Editing a nanobody against a Thomasclavelia ramosa HTH dtxR-type domain-containing protein

Target sequence: MIQATNRKYLRYIYQLLLEGKKVRQIDLALSLGYARSSVSIAIKQLKKAGYIDLIKNNITLTERGSMLAQESLKSYQQVYRWILALGFTSYEARLYADKLESDFDQKFIEMLLKDKRLNN

Starting nanobody (VHH): EVQLVESGGGVVQPGRSLRLSCAASGFDIDTYYMHWVRQAPGKGLEWIGNINYDWEVNYNPSLKSLVTISRDDSTNTLYLQMNSLRAEDTAIYYCARLLKRVIVRGSKDRSYWGKGTLVTVSS

Here is the predicted structure of the unmutated complex.
Amino acid sequence: MIQATNRKYLRYIYQLLLEGKKVRQIDLALSLGYARSSVSIAIKQLKKAGYIDLIKNNITLTERGSMLAQESLKSYQQVYRWILALGFTSYEARLYADKLESDFDQKFIEMLLKDKRLNN
Amino acid sequence: EVQLVESGGGVVQPGRSLRLSCAASGFDIDTYYMHWVRQAPGKGLEWIGNINYDWEVNYNPSLKSLVTISRDDSTNTLYLQMNSLRAEDTAIYYCARLLKRVIVRGSKDRSYWGKGTLVTVSS
């Protein structure tokens, strides 16, 4: 799963590291609410793809991984604010933005966010 | 190159309000924790507060009623609004990007600071 779902993994790793936390596979699984086996598979794929590094089971990002994580976070933030502007609660906006950013490809999200009507 | 440039400082009378700006370049502030910190003459650094990527703002409890932190992602600018200024608020005010942990392997720079802007509260 290197597509939209893998952006979510990188975004969560980035957020945990920003908060000052060590990121092991179990920490990531707990944060995402995913099975450890699913996380293990995804982490192997992300390392092979050059997005993360593992040092004694601690996860960090490569330069490419950090760039992608930050792009994902910006997309999430813009969708979140758009959903808030529609009148949803902060809880709903976070939930929906997380799903939208993780479940749709980056091109769709970018086109949505470039619409002037949505950014005014 | 990461740069942070504070502005808006100056001499103000007690009781007045002042808004400080911090223009950021070389990175996007919307994906980090951004901080305001001040240093009064002859004193150590005092943390004022931060704003994170989720728009959550945290304040030093002793300053919470006096300050508001915000940001404008379209101009990549961090703001500090200060109200009801007192003589003890005289300080150099810094904005900073502070990381608690290395994010990218091999990165050595975990903090970037502006040069600061002086606020003097005087009659």
């Amino acid at each position: 799963m290197i597509q939209a779902t893998n952006r979510k993994y990188l975004r969560y790793i980035y957020q945990l590291l920003l908060e000052g936390k060590k990121v092991r596979q179990i920490d990531l699984a707990l944060s995402l609410g995913y099975a450890r086996s699913s996380v293990s598979i995804a982490i192997k794929q992300l390392k092979k793809a050059g997005y993360i590094d593992l040092i004694k089971n601690n996860i960090t990002l490569t330069e490419r991984g950090s760039m992608l994580a930050q792009e994902s976070l910006k997309s999430y933030q813009q969708v979140y604010r758009w959903i808030l502007a529609l009148g949803f609660t902060s809880y709903e906006a976070r939930l929906y933005a997380d799903k939208l950013e993780s479940d749709f490809d980056q091109k769709f999200i970018e086109m949505l966010l470039k619409d002037k009507r949505l950014n005014n | 190159e990461v740069q942070l440039v504070e502005s808006g400082g100056g001499v103000v009378q007690p009781g007045r309000s002042l808004r400080l700006s911090c223009a950021a370049s070389g990175f996007d502030i919307d994906t980090y924790y951004m901080h305001w910190v001040r240093q009064a003459p002859g004193k150590g650094l005092e943390w004022i507060g931060n704003i994170n990527y989720d728009w959550e703002v945290n304040y030093n409890p002793s300053l919470k009623s006096l300050v508001t932190i915000s940001r404008d992602d379209s101009t990549n600018t961090l703001y500090l609004q200060m109200n009801s200024l007192r003589a003890e608020d005289t300080a150099i005010y810094y904005c900073a990007r502070l990381l608690k942990r290395v994010i990218v392997r091999g990165s050595k720079d975990r903090s970037y600071w502006g040069k600061g802007t002086l606020v003097t509260v005087s009659s």

The site was mostly helical. Binder CDR1 lay against target Y14, L18 and the Q70 to Q77 stretch, with CDR2 reaching on to R81 and R94. CDR3 covered the target's G20 to K22 loop and the strand edge at L61. Numbering is sequential along each chain, not an antibody scheme. All structures were computed, and every statement about binding rests on a prediction rather than a measurement.

Round 1. K100->Q versus the starting design: predicted binding was far worse. In CDR3, K100 had rested against target G20. The neutral glutamine variant could not be placed reliably, so contacts did not explain the size of the drop.

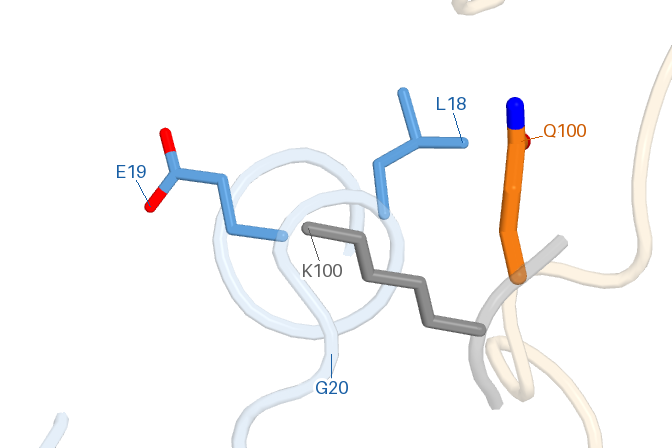
K100->Q laid onto the earlier pose, with the old side chain gray, the new one orange, and target L18, E19 and G20 blue. Only one of the repeated predictions is pictured each time, with dashes for its possible hydrogen bonds; the text follows the consensus of the predictions, so the two can differ.

Round 2. When T31->V + V102->P was introduced into the starting design, predicted binding improved. In CDR1, valine gave up threonine's hydrogen bond to target Q70 and its packing against Y14, but kept the backbone bond to Y14 and contact with Q70, L73 and K74. In CDR3, V102 had grazed target L17, while proline made no steady contact. Binder Y32 gained contact with target L18, and binder R101 lost L17 and K21. A nonpolar neighbor may suit target L73, or proline may stiffen CDR3. Both edits were carried forward.

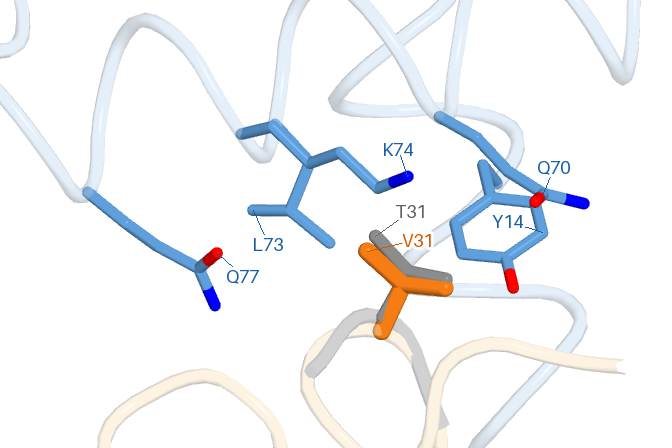
T31->V with target Y14, Q70, L73, K74 and Q77.

Round 3. With I103->W, the binder was predicted to bind far less tightly than the best design so far. This CDR3 isoleucine had nestled against target Y14, L17 and L18 while pairing its backbone with L61. The variant had no dependable pose, perhaps because the indole was too large for that space.

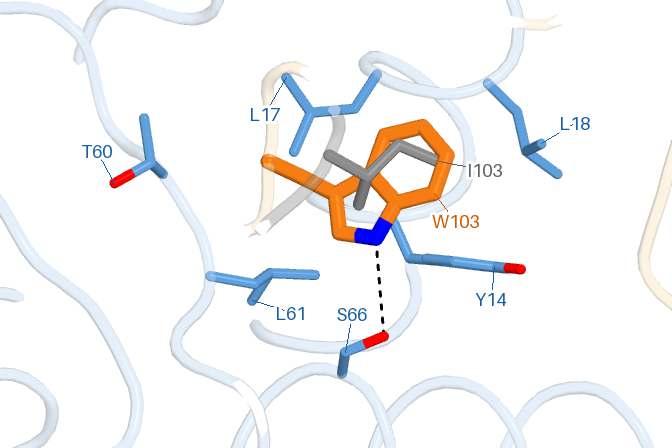
I103->W with target Y14, L17, L18 and L61.

Round 4. V31->M + Y33->K versus the best design so far: predicted binding was worse. In CDR1, methionine kept valine's partners, while lysine replaced tyrosine's packing against target L18 and E19 with a salt bridge to E19. Binder D30 gained a salt bridge to target K74, but binder I103 lost its backbone bond to L61. The new charge pairs apparently did not cover the losses, though neither edit was isolated.

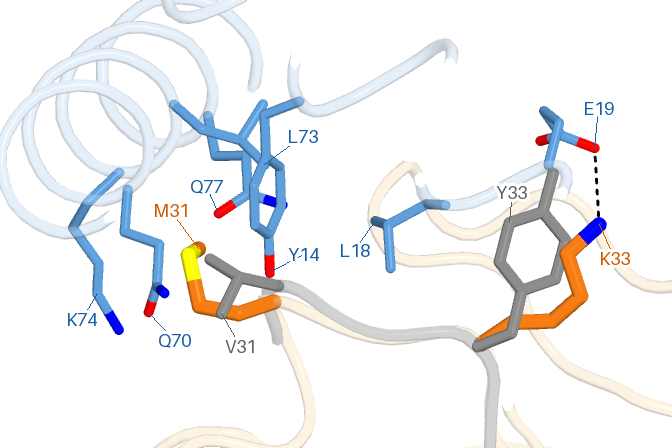
V31->M + Y33->K with target Y14, L18, E19, Q70, L73 and K74.

Round 5. When D30->F was introduced into the best design so far, predicted binding declined. The CDR1 aspartate had made a backbone hydrogen bond to target Q77. Phenylalanine lost it and lay against K74 and Q77, likely a poor trade on this polar surface.

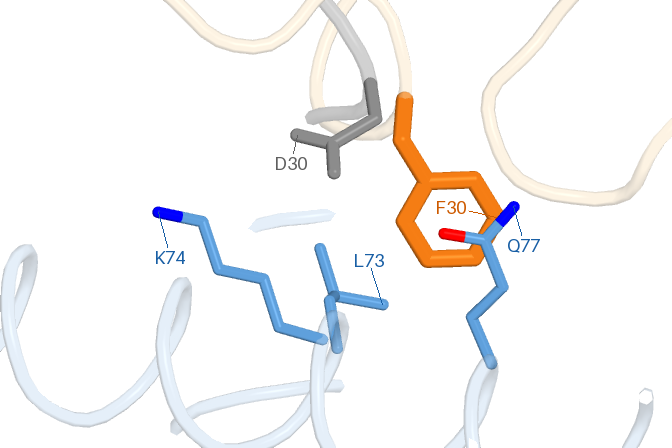
D30->F with target L73, K74 and Q77.

Round 6. With D54->L, the binder was predicted to bind more tightly. This CDR2 position gave up a salt bridge and a backbone hydrogen bond to target R94, and instead settled against Y76, Y80 and R94. Covering the tyrosine rings with leucine was probably worth more than the charge pair. The edit was kept.

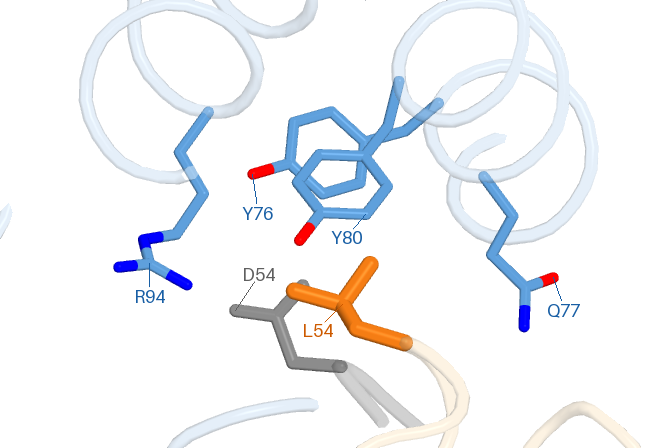
D54->L with target Y76, Q77, Y80 and R94.

Round 7. D30->S + D109->N versus the best design so far: predicted binding was better. Serine kept the backbone bond to target Q77 and added a hydrogen bond to K74. CDR3 position 109 had no steady contact before or after. Binder Y53 also gained a hydrogen bond to target E19, and binder R101 regained K21. A small polar residue plausibly suited position 30, but its share could not be separated. Both edits were kept.

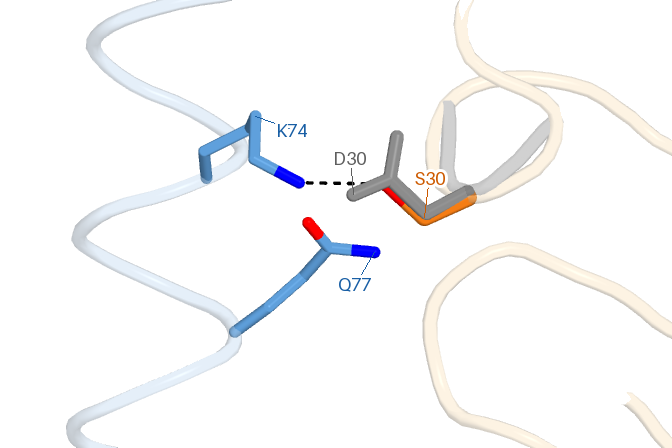
D30->S with target K74 and Q77.

Round 8. When L54->I + V104->T was introduced, predicted binding held steady, and the best design so far was retained. Isoleucine met the same target residues as leucine. In CDR3, valine had touched target T62 and E63, whereas threonine touched L61 and E63 and hydrogen-bonded to the latter. Any gain may have been offset as binder Y53 lost its bond to target E19, and binder R105 its backbone bond to L61.

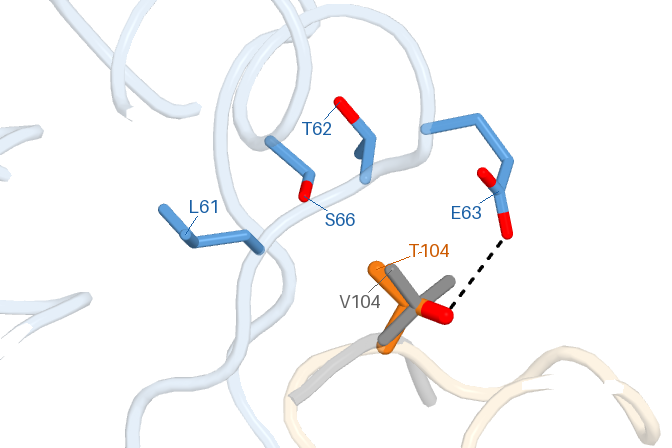
V104->T with target L61, T62, E63 and S66.

Round 9. With R105->S, the binder was predicted to bind about as tightly, and the edit was not kept. The CDR3 arginine's salt bridge to target D53 and contact with I55 gave way to hydrogen bonds with target D53, T60 and L61, while backbone pairing survived. These bonds may have balanced the losses, which included binder Y53's bond to E19 and binder V104's contact with T62.

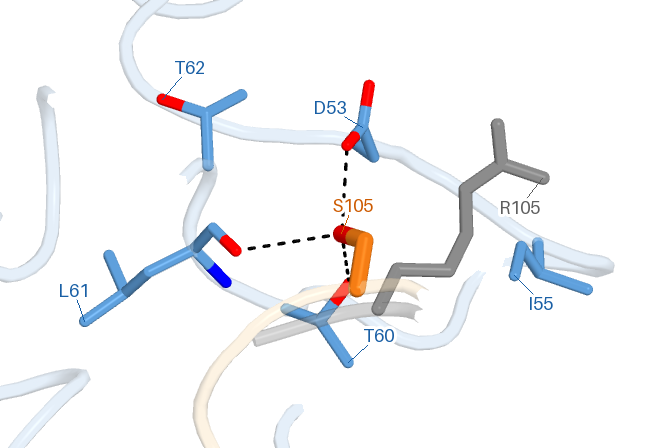
R105->S with target D53, I55, T60 and L61.

Round 10. L54->I + L99->Y versus the best design so far: predicted binding was worse. Isoleucine again kept leucine's partners. In CDR3, tyrosine pressed against target L18, which L99 had only brushed. Binder Y53 lost its bond to target E19, and binder V104 its contact with T62. Round 8 made the bulky tyrosine the likelier cause, although neither edit was tried alone.

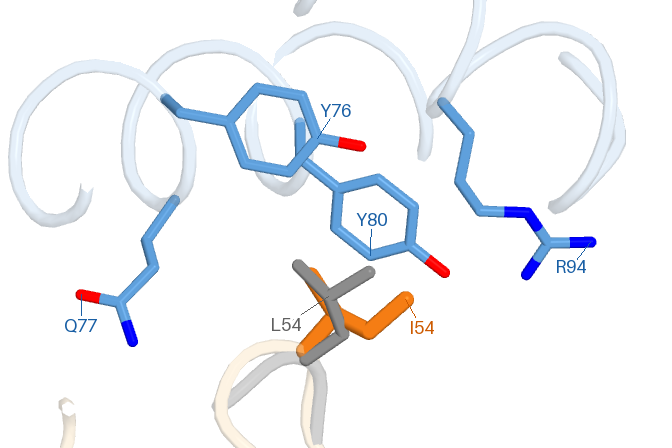
L54->I with target Y76, Q77, Y80 and R94.

Round 11. When Y53->V + R105->Y was introduced into the best design so far, predicted binding held steady. In CDR2, valine kept target L73 and the backbone bond to Q77 but lost Q15, L18 and E19. Tyrosine at 105 kept only target I55, and binder S30 lost its bond to K74. The contacts did not explain why so much was dispensable. Neither edit was kept.

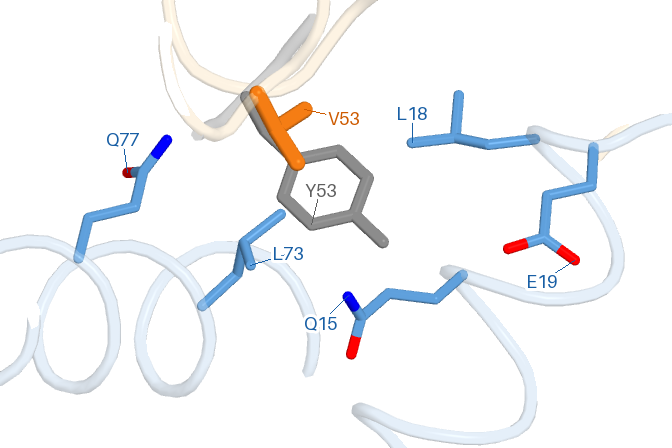
Y53->V with target Q15, L18, E19, L73 and Q77.

Round 12. With S30->H + R101->L, the binder was predicted to bind far less tightly. In CDR3, R101 had lain along target L17, G20, K21 and K22 and hydrogen-bonded to the G20 backbone, but leucine held none of these. Histidine left serine's partners, target K74 and Q77, for Y76, Y80 and R94, suggesting a shifted pose. Losing the arginine anchor was a plausible cause, but histidine could also have contributed.

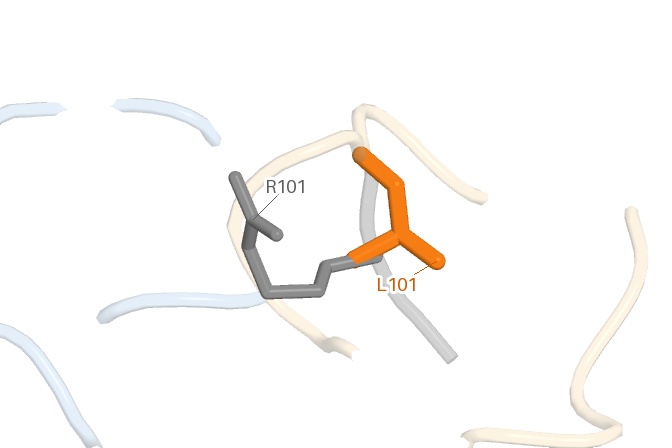
R101->L, with the old binder laid onto the new pose.

Round 13. Y32->W versus the best design so far: predicted binding was equivalent. The CDR1 tyrosine had skimmed target Y14, L18 and Q70. Tryptophan sat more firmly on L18, but binder V31 lost the packing it had by then recovered against Y14, perhaps an even exchange. Tyrosine stayed.

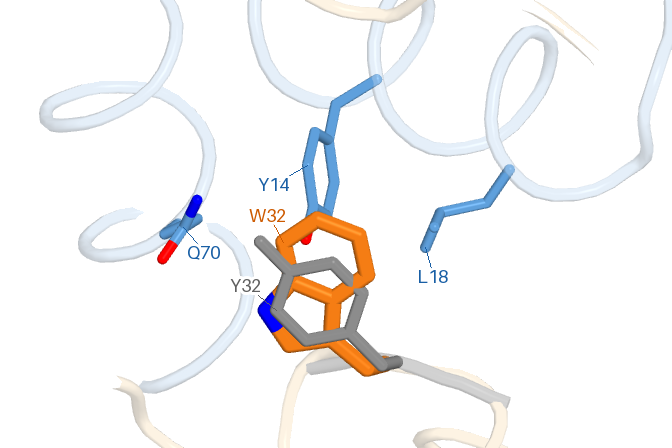
Y32->W with target Y14, L18 and Q70.

Round 14. When P102->W was introduced into the best design so far, predicted binding was essentially unchanged. Proline had grazed target L17, and tryptophan only grazed L17 and T60, although binder R105 lost its backbone bond to L61. The side chain probably pointed mostly away from the target. Proline stayed.

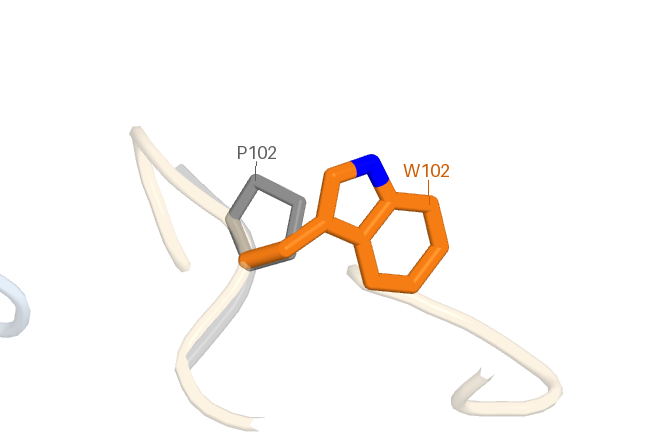
Close-up of P102->W.

Round 15. With Y32->F, the binder was predicted to bind just as tightly. Removing the hydroxyl left faint contact with target Y14 and L18 and none with Q70, suggesting that the group contributed little. The edit was not kept.

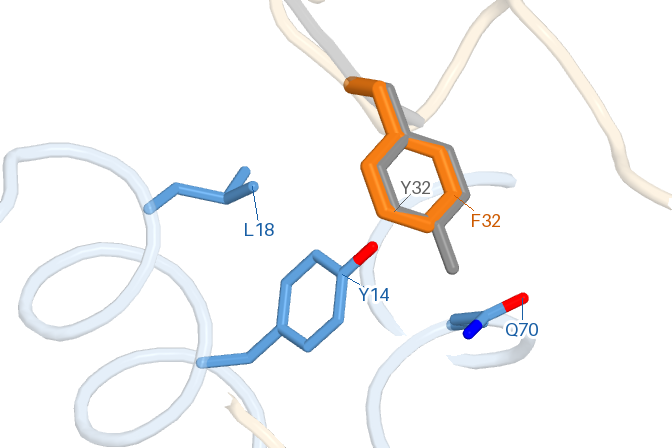
Y32->F with target Y14, L18 and Q70.

Round 16. Y53->V alone versus the best design so far: predicted binding was equivalent. As in round 11, valine kept only target L73 and the backbone bond to Q77, and binder S30 lost its bond to K74. The ring's reach toward target Q15, L18 and E19 therefore seemed optional. Tyrosine stayed.

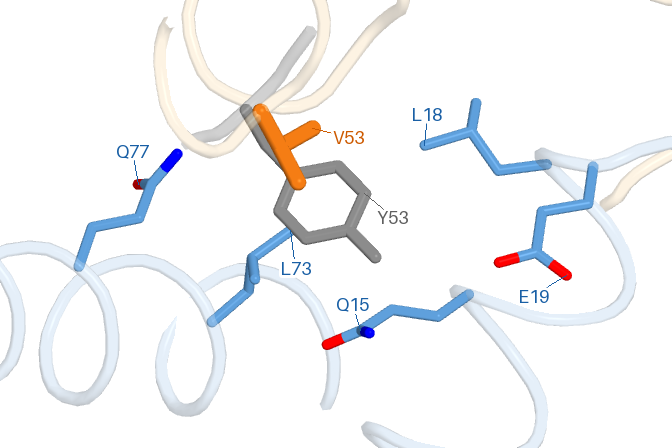
Y53->V with target Q15, L18, E19, L73 and Q77.

The best design overall came from round 7 and carried D30->S + T31->V + D54->L + V102->P + D109->N. It was predicted to bind far better than the start, with a confidently modelled interface.

Final sequence: EVQLVESGGGVVQPGRSLRLSCAASGFDISVYYMHWVRQAPGKGLEWIGNINYLWEVNYNPSLKSLVTISRDDSTNTLYLQMNSLRAEDTAIYYCARLLKRPIVRGSKNRSYWGKGTLVTVSS

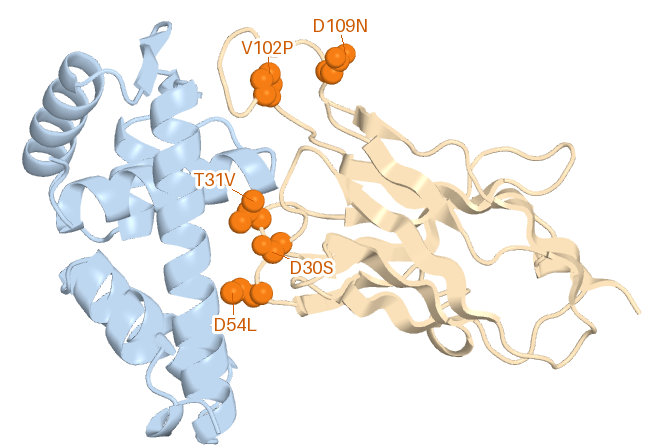
The final complex, with the target pale blue, the binder pale orange and side chains that differ from the start as orange spheres.

Against this target, the predictions favored an aliphatic residue at binder position 54, facing target Y76, Y80 and R94, the only gain traced to a single edit. In CDR1 they favored a small polar residue at 30 beside target K74 and Q77, valine at 31 against L73, and tyrosine at 33 over L18, though this evidence came mostly from paired edits. In CDR3 they favored keeping K100, R101 along the target's G20 loop, and I103 against target Y14, L17 and L18 with its backbone paired to L61. Binder D28 and E56 formed salt bridges with target K74 and R94, and binder W55 lay against Q77, Y80 and R81, but none of the three was varied.

Binder positions 32, 53, 102, 104 and 105 accepted the alternatives tried. The predictions disfavored glutamine at 100, tryptophan at 103 and phenylalanine at 30, and less certainly leucine at 101, lysine at 33 and tyrosine at 99. Extra bulk or an extra salt bridge was no guarantee of tighter predicted binding.